# Editing an antibody Fv against a PadR-domain protein

Target, a transcription regulator PadR N-terminal domain-containing protein from Actinomycetes: MSGPPVVTGPMLEVLAVLLEAFTAQEQPHGWAIVKATRRSGPTVYDALDRLEDAGWVTARWEDPLPGTVKARRRFYTLTPTARAEAMALVGEMRQARSVLGSNPLPGTA

Starting antibody Fv: VH: EVQLVQSGAEVKKPGASVKVSCKASGYNFTDLNLHWVRQAPGQGLEWIGYIDLELGSTTYRRKFQGRVTMTADTSTSTVYMELSSLRSEDTAVYYCARLYVPDDPNPDYYWGQGTLVTVSS VL: DVQVTQSPSSLSASVGDRVTITCRSSQSLSRRGGINLLSWYLHKPGKAPQLLIYEGSNRASGVPDRFSGSGSGTDFTLTISSLQPEDFATYYCQQSWWDPYTFGQGTKVEIK

Backbone model:
Amino acid sequence: MSGPPVVTGPMLEVLAVLLEAFTAQEQPHGWAIVKATRRSGPTVYDALDRLEDAGWVTARWEDPLPGTVKARRRFYTLTPTARAEAMALVGEMRQARSVLGSNPLPGTA
Amino acid sequence: EVQLVQSGAEVKKPGASVKVSCKASGYNFTDLNLHWVRQAPGQGLEWIGYIDLELGSTTYRRKFQGRVTMTADTSTSTVYMELSSLRSEDTAVYYCARLYVPDDPNPDYYWGQGTLVTVSS
Amino acid sequence: DVQVTQSPSSLSASVGDRVTITCRSSQSLSRRGGINLLSWYLHKPGKAPQLLIYEGSNRASGVPDRFSGSGSGTDFTLTISSLQPEDFATYYCQQSWWDPYTFGQGTKVEIK
Repeated sequence: MSGPPVVTGPMLEVLAVLLEAFTAQEQPHGWAIVKATRRSGPTVYDALDRLEDAGWVTARWEDPLPGTVKARRRFYTLTPTARAEAMALVGEMRQARSVLGSNPLPGTA
Repeated sequence: EVQLVQSGAEVKKPGASVKVSCKASGYNFTDLNLHWVRQAPGQGLEWIGYIDLELGSTTYRRKFQGRVTMTADTSTSTVYMELSSLRSEDTAVYYCARLYVPDDPNPDYYWGQGTLVTVSS
Repeated sequence: DVQVTQSPSSLSASVGDRVTITCRSSQSLSRRGGINLLSWYLHKPGKAPQLLIYEGSNRASGVPDRFSGSGSGTDFTLTISSLQPEDFATYYCQQSWWDPYTFGQGTKVEIK
């Protein structure tokens, strides 16, 4: 088991989308995540691939309808073991962005 | 079947604005994710941007940022593209279209008939 | 911007000929799973463009099987195995992987 992955800015944004989807009991496909992050396809899919390789995300291909040839979507979800750490990292990212340029006051919970 | 029907040809002077409409008819217009593409005389196709009706969001090609606005009216199933500060280089046929994107669940892709916009002094 | 460049710019061919058009991208259009985000369109005078091929090699609904797409990464080919009179048109490749989406400059196919 290698150590935890280096989590980039795009990976954090993808995790934020996946956490929201988990709370809503949804499994987004890759294009929905691209739209939600407003990042490029290659950036988001690279982030998703890294998260999948690290075991933080699982993915499944949509089953095709019998007798049709259609593009198949790939659906993503956070693994149970990654959720707490993803929540912590996304929370840290959001806090850092909200307090830039000022000293934070001692906060309430 | 889904059809995209666009407004008629327009003639404009430099500096004016044009607003082209694209009315979707068919069963599932709330699934519309419409792109705008133009073709200047003797030129190829140029992507302008798109509007996502599910998210209510827009994405524009950088060269049009600040000059283009895409909106929708769900009550009439109509999408609009407005292009301001027109120049002669904006003379083109403008298409609304449903283009292929990654992970697209929609099996059908279609284009409007095109709207000629002529910009001349 | 990712440039997609078609070759040739135009060609003349007879009914029954095999026609090959190439499209080269300045960046890879491939993603995991062997999926290539390149499409081919047919555009006839006075009509709207029509999708022929998506994801590099999949025929769109209702497209005859004489049309085929192949390639991966940066190099893609549209082949018409036996040209028919209705196939005279301008053909465009289009990438949908990199922002902004871009079209090739077009290939005009004229029937002798």

The site included the target's helical residues Trp31, Lys35, Pro42 and Tyr45, an acidic stretch from Asp46 to Asp53, and a basic loop spanning Val69 to Arg73. Binder residues are marked HC (heavy chain) or LC (light chain) and numbered sequentially along each chain; unmarked residues are the target's. All structures and binding changes were computed, not measured.

## HC Val101Ile and LC Trp98Asp

The first candidate enlarged HC Val101 in CDR-H3, which rested on Trp31, and put an acid in place of LC Trp98 in CDR-L3, which lay against Pro42. Under this variant, interaction with the target was predicted to be favoured.

Both new residues kept those partners, while LC Trp97 lost contact with Tyr45. Isoleucine may have fitted the indole better, but neither edit could be credited alone. This candidate became the parent, the design on which further edits were made.

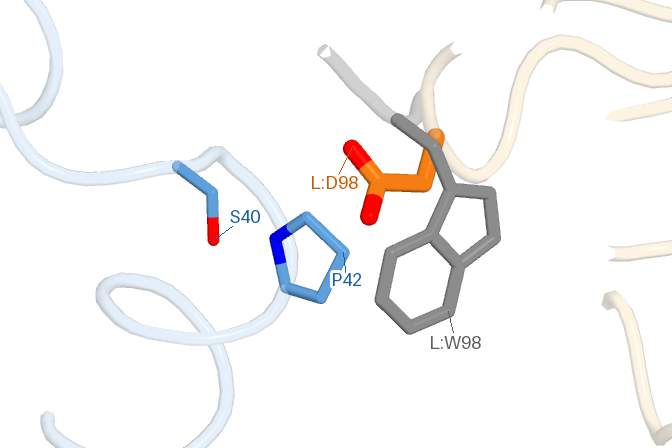
LC Trp98Asp beside Ser40 and Pro42, with the old side chain gray, the new one orange and target residues blue. Here and below, any dashes link polar atoms that lie close in one sampled model; the discussion ignores those that don't recur across predictions.

## HC Asp103Tyr and LC Asp98Leu

Two acids were replaced: HC Asp103, which touched Gly30 and Trp31 and hydrogen-bonded to Tyr45, and LC Asp98, which touched Pro42. The pair was expected to weaken the complex greatly.

No reliable pose emerged. Losing a compact hydrogen-bond acceptor at HC 103 was a plausible cause, though the LC edit could have contributed. The parent stayed.

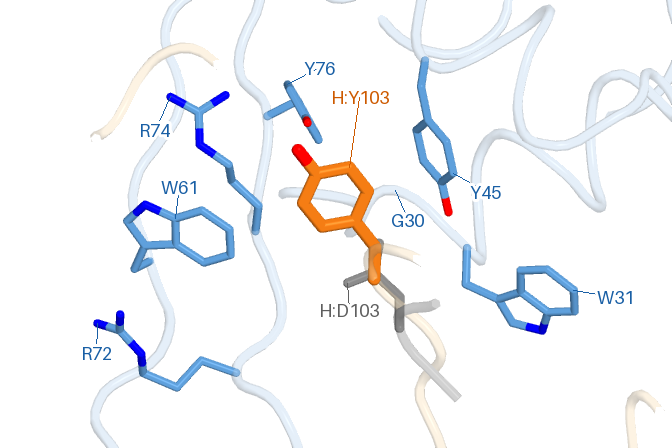
HC Asp103Tyr with Gly30, Trp31, Tyr45 and Arg74.

## HC Pro102Leu

Leucine replaced HC Pro102, which only grazed Trp31 and Tyr45. This variant was modelled as a stronger binder than the parent.

The leucine packed against Tyr45, and HC Asp103 gained a backbone hydrogen bond to His29. Salt bridges formed from HC Asp108 to Lys70 and LC Arg31 to Asp46, while LC Arg32 lost both its Asp49 bridge and its proximity to the like-charged Arg74. Better coverage of the tyrosine ring, perhaps with a freer backbone, likely helped. The edit was carried forward.

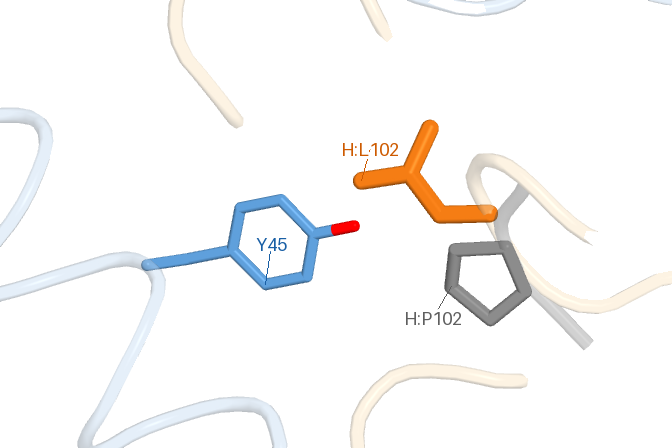
HC Pro102Leu beside Tyr45.

## LC Asp98Tyr

LC Asp98, which sat against Pro42, became tyrosine. Following this edit, the target was predicted to be bound far worse than by the parent.

Tyrosine still touched Pro42, but the bridges to Lys70 and Asp46 disappeared, and LC Arg31 came close to Arg74. Regained contacts with Asp49 and Tyr45 apparently did not compensate. Trading a small acid for a ring may have disturbed charge pairing elsewhere, and the edit was dropped.

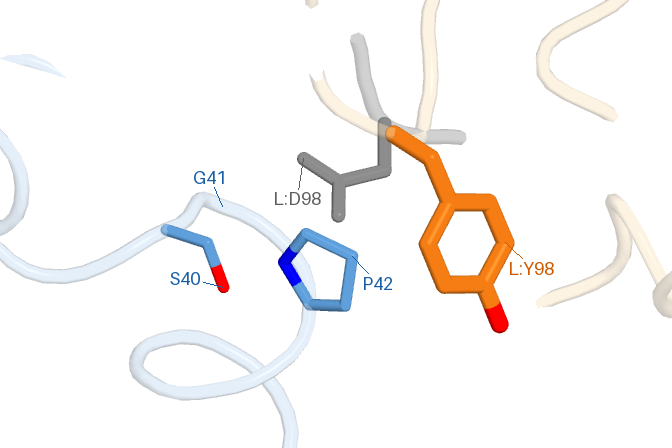
LC Asp98Tyr with Ser40, Gly41 and Pro42.

## HC Leu55Trp and HC Asp103Thr

Tryptophan replaced HC Leu55 in CDR-H2, which leaned on Lys35. Threonine replaced HC Asp103, which by then hydrogen-bonded to His29, Tyr45 and the backbones of Gly30 and Arg74. Computed affinity after these edits stood far below the parent's.

The binder could not be placed with confidence. Threonine probably could not reproduce the carboxylate's bonds, although the added bulk at HC 55 was another possible cause. Neither edit was kept.

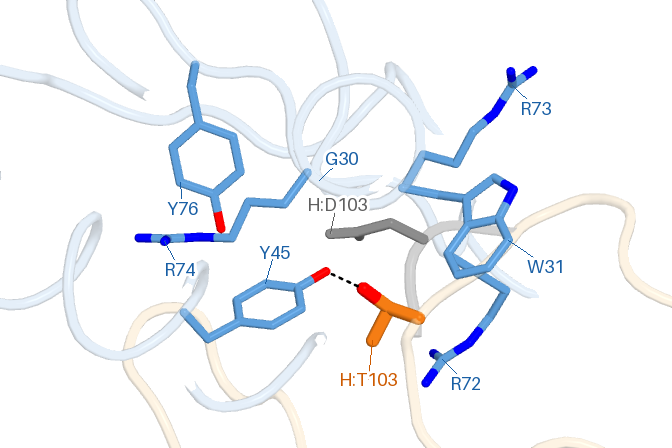
HC Asp103Thr with Gly30, Trp31, Tyr45, Arg73 and Arg74.

## HC Pro107Leu

HC Pro107 in CDR-H3, which lay against Lys70, became leucine. The edit weakened predicted affinity.

Leucine kept that contact and LC Arg32 regained its Asp49 bridge, but the bridges to Lys70 and Asp46 were lost. The longer side chain may have nudged the binder away from those pairings. The parent was retained.

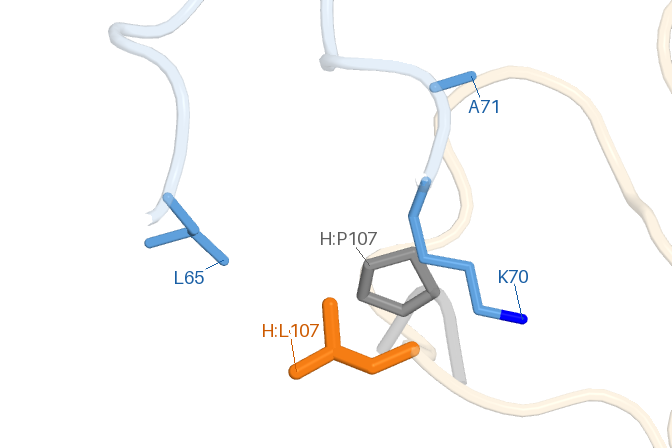
HC Pro107Leu near Leu65, Lys70 and Ala71.

## LC Arg32Phe

Phenylalanine replaced LC Arg32 in CDR-L1, which formed salt bridges with Glu52 and Asp53 and hydrogen-bonded to the Asp49 backbone. Under this variant, the modelled interaction was strongly disfavoured.

Its pose was uncertain, but a neutral ring could supply neither kind of bond, which likely explained the loss. The arginine stayed.

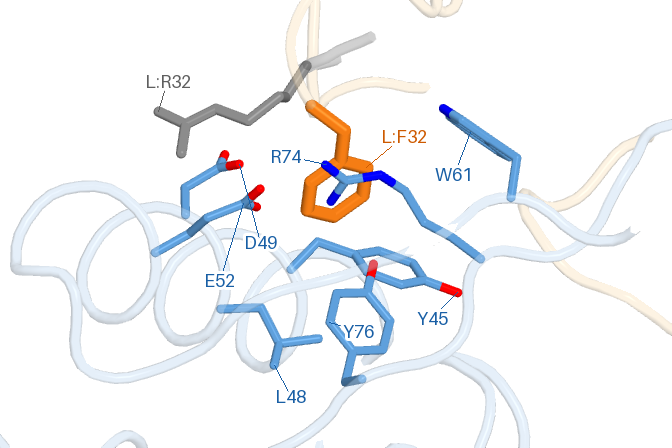
LC Arg32Phe with Tyr45, Asp49, Glu52 and Trp61.

## HC Pro105Thr and LC Arg31Tyr

Threonine replaced HC Pro105, which touched His29 and Trp31 and made a backbone hydrogen bond to Arg73. Tyrosine replaced LC Arg31, which lay on Tyr45 and paired with Asp46 and Asp49. These edits were expected to weaken the complex severely.

No dependable contacts could be read. Removing a positive charge from the acidic helix face, loosening CDR-H3, or both could have been responsible. The candidate was set aside.

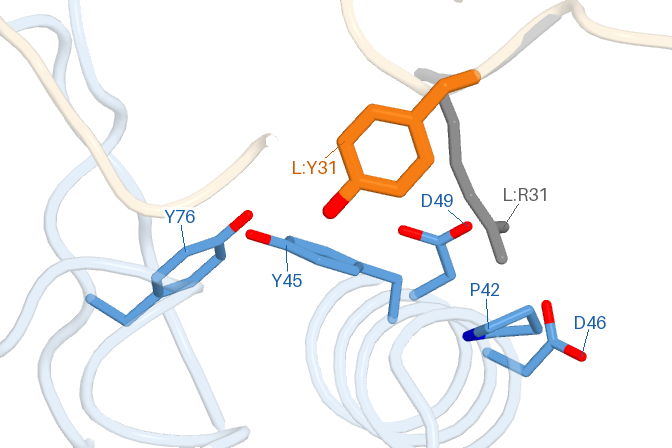
LC Arg31Tyr, laid onto the earlier design's pose, with Tyr45, Asp46 and Asp49.

## LC Arg32Tyr

LC Arg32, the partner of Asp49, Glu52 and Asp53, next became tyrosine. The variant was a much weaker predicted binder than the parent.

As with phenylalanine, no trustworthy pose resulted. A hydroxyl was apparently no substitute for a positive charge facing these acids, and the parent stood.

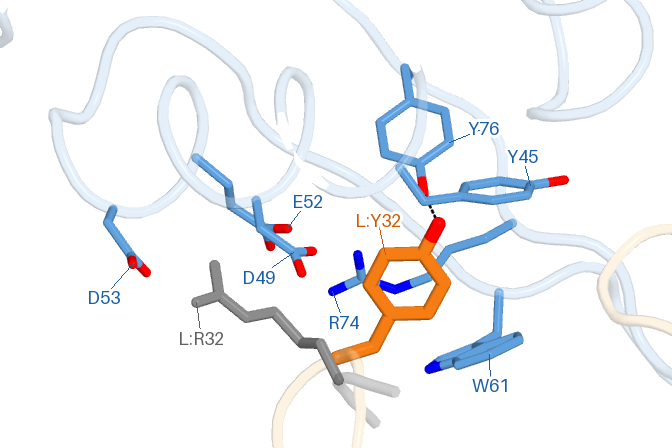
LC Arg32Tyr with Asp49, Glu52, Asp53 and Arg74.

## HC Ile101Trp

HC Ile101, in contact with Trp31, was enlarged to tryptophan. Following the edit, the target was expected to be bound worse than by the parent.

The new ring still met Trp31, but HC Glu54 stopped packing against Lys35 and HC Asp103 lost its His29 bond. LC Arg32 traded its hydrogen bond to the Asp49 backbone for a salt bridge. The ring seemed to unsettle other contacts without finding a new partner, and it was not kept.

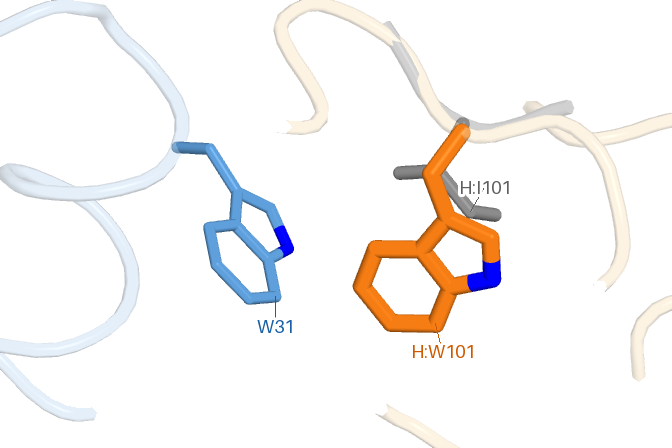
HC Ile101Trp beside Trp31.

## HC Ile101His and LC Asp98Trp

Aromatic residues replaced HC Ile101, against Trp31, and LC Asp98, against Pro42. Modelled affinity stood below that of the parent.

Both contacts persisted, but the His29 bond, the Lys70 bridge and HC Glu54's packing were lost. As with tyrosine at LC 98, contacts with Asp49 and Tyr45 returned while LC Arg31 approached Arg74, suggesting a similar rearrangement. The two edits' effects could not be separated, and both were dropped.

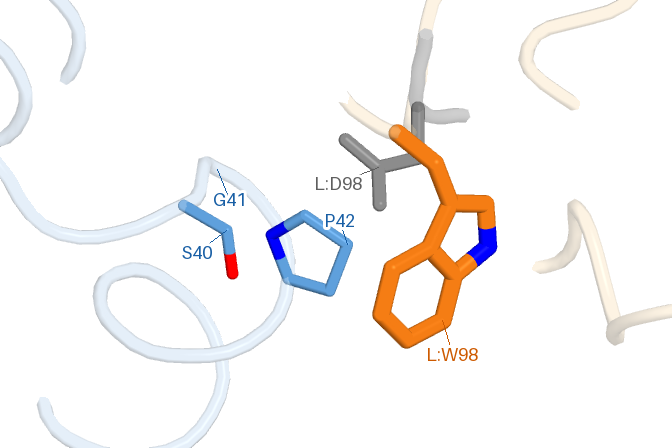
LC Asp98Trp with Ser40, Gly41 and Pro42.

## HC Glu54Asp and HC Asp104Gly

This candidate shortened HC Glu54, which packed and formed a salt bridge with Lys35, and removed the side chain of HC Asp104, which only brushed Trp31 and Arg73. Together the edits improved predicted affinity.

Both positions kept their contacts. HC Pro107 reached Ala71 and LC Arg32 regained its Asp49 bridge, while HC Asp52 and HC Asp108 lost their bridges to Lys35 and Lys70. These exchanges did not clearly explain the gain, though glycine may have let CDR-H3 settle more easily. Both edits entered the parent.

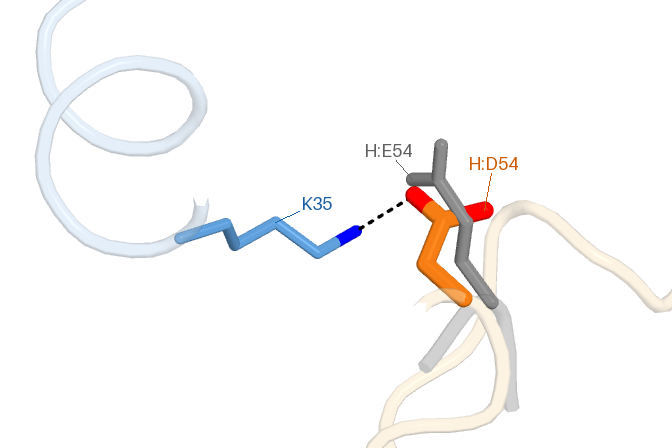
HC Glu54Asp beside Lys35.

## HC Pro107Val

Valine replaced HC Pro107, now resting on Lys70 and Ala71. Under this variant, the predicted interaction was essentially unaffected.

Valine scarcely reached Lys70, but HC Asn106 gained a hydrogen bond to Glu62 and contact with Arg73, and HC Asp52 recovered its Lys35 bridge. Gains and losses probably cancelled, so the parent remained.

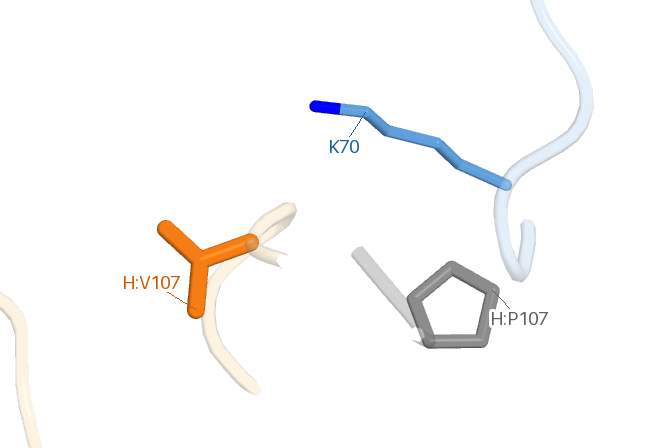
HC Pro107Val beside Lys70, with the old binder laid onto the new pose.

## HC Asp103Tyr and HC Asn106Tyr

Tyrosines replaced HC Asp103, with its bonds to His29, Gly30, Tyr45 and Arg74, and HC Asn106, which skimmed Lys70. The pair was expected to weaken the complex sharply.

HC Tyr103 packed among Tyr45, Trp61, Arg74 and Tyr76 without those hydrogen bonds. HC Tyr106 found no steady partner, and LC Arg32 lost its Glu52 bridge. Aromatic packing seemed a poor exchange for the polar network, although the edit at HC 103 was not isolated. Neither was kept.

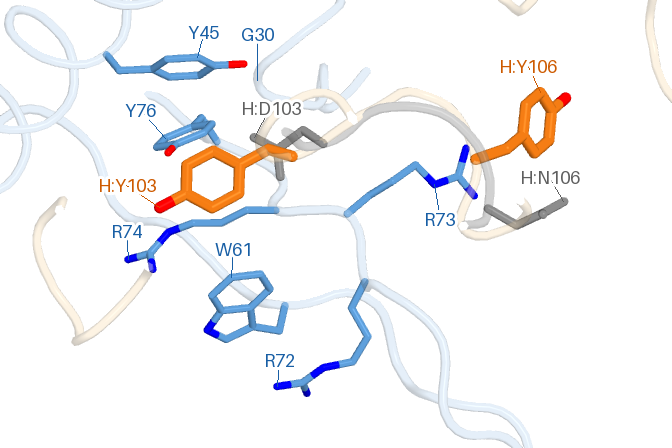
HC Asp103Tyr and HC Asn106Tyr with Tyr45, Trp61, Arg74 and Tyr76.

## HC Leu102Pro and HC Gly104Asp

Two positions reverted to their starting residues. HC Leu102 had packed against Tyr45 and made a backbone hydrogen bond to it, while HC Gly104 had lightly touched Trp31 and Arg73. The variant was computed to be a far weaker binder than the parent.

Proline, which has no backbone NH, lost the bond and most of the packing, and the aspartate merely grazed Trp31. The Asp46 bridge and HC Pro107's contact with Ala71 also went, despite gains at Lys35 and His29. This fitted the earlier benefit of leucine alone, though HC 104 may also have mattered. The parent was kept.

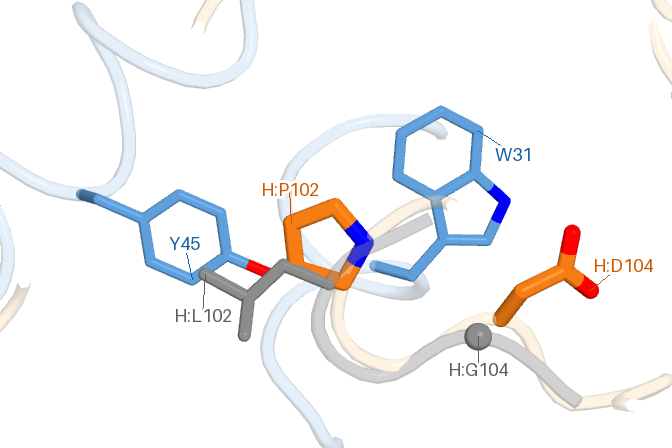
HC Leu102Pro and HC Gly104Asp with Trp31 and Tyr45.

## The resulting design

The best design overall: VH: EVQLVQSGAEVKKPGASVKVSCKASGYNFTDLNLHWVRQAPGQGLEWIGYIDLDLGSTTYRRKFQGRVTMTADTSTSTVYMELSSLRSEDTAVYYCARLYILDGPNPDYYWGQGTLVTVSS VL: DVQVTQSPSSLSASVGDRVTITCRSSQSLSRRGGINLLSWYLHKPGKAPQLLIYEGSNRASGVPDRFSGSGSGTDFTLTISSLQPEDFATYYCQQSWDDPYTFGQGTKVEIK

It carried HC Glu54Asp, HC Val101Ile, HC Pro102Leu, HC Asp104Gly and LC Trp98Asp. Its interface was confidently modelled, and its predicted binding was far better than the starting design's.

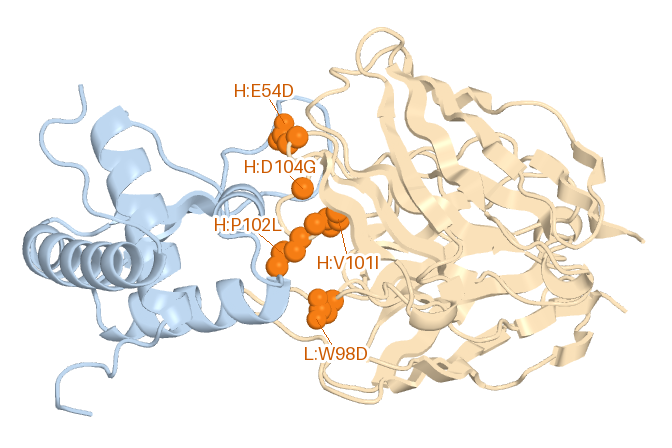
The whole final complex, with the target pale blue, the binder pale orange and side chains that differ from the start as orange spheres.

## What this target wanted

The predictions favoured positive charge against the acidic helix. Arginine at LC 32 was the clearest case, since both aromatic replacements fared very poorly alone; LC Arg31 appeared to play a similar role. They also favoured aspartate at HC 103, hydrogen-bonded to Tyr45 and the target backbone, though it was only ever replaced alongside another edit.

Beside that aspartate, the predictions preferred aliphatic side chains on the target's rings: isoleucine at HC 101 on Trp31 and leucine at HC 102 on Tyr45. A small acid suited LC 98 near Pro42. Aspartate at HC 54, facing Lys35, and glycine at HC 104 were favoured as a pair, and HC 107 accepted compact proline or valine.

The predictions argued against proline at HC 102, leucine at HC 107, and aromatic rings in place of the charged or aliphatic contact residues. Every candidate that introduced such a ring was predicted to bind worse than its parent.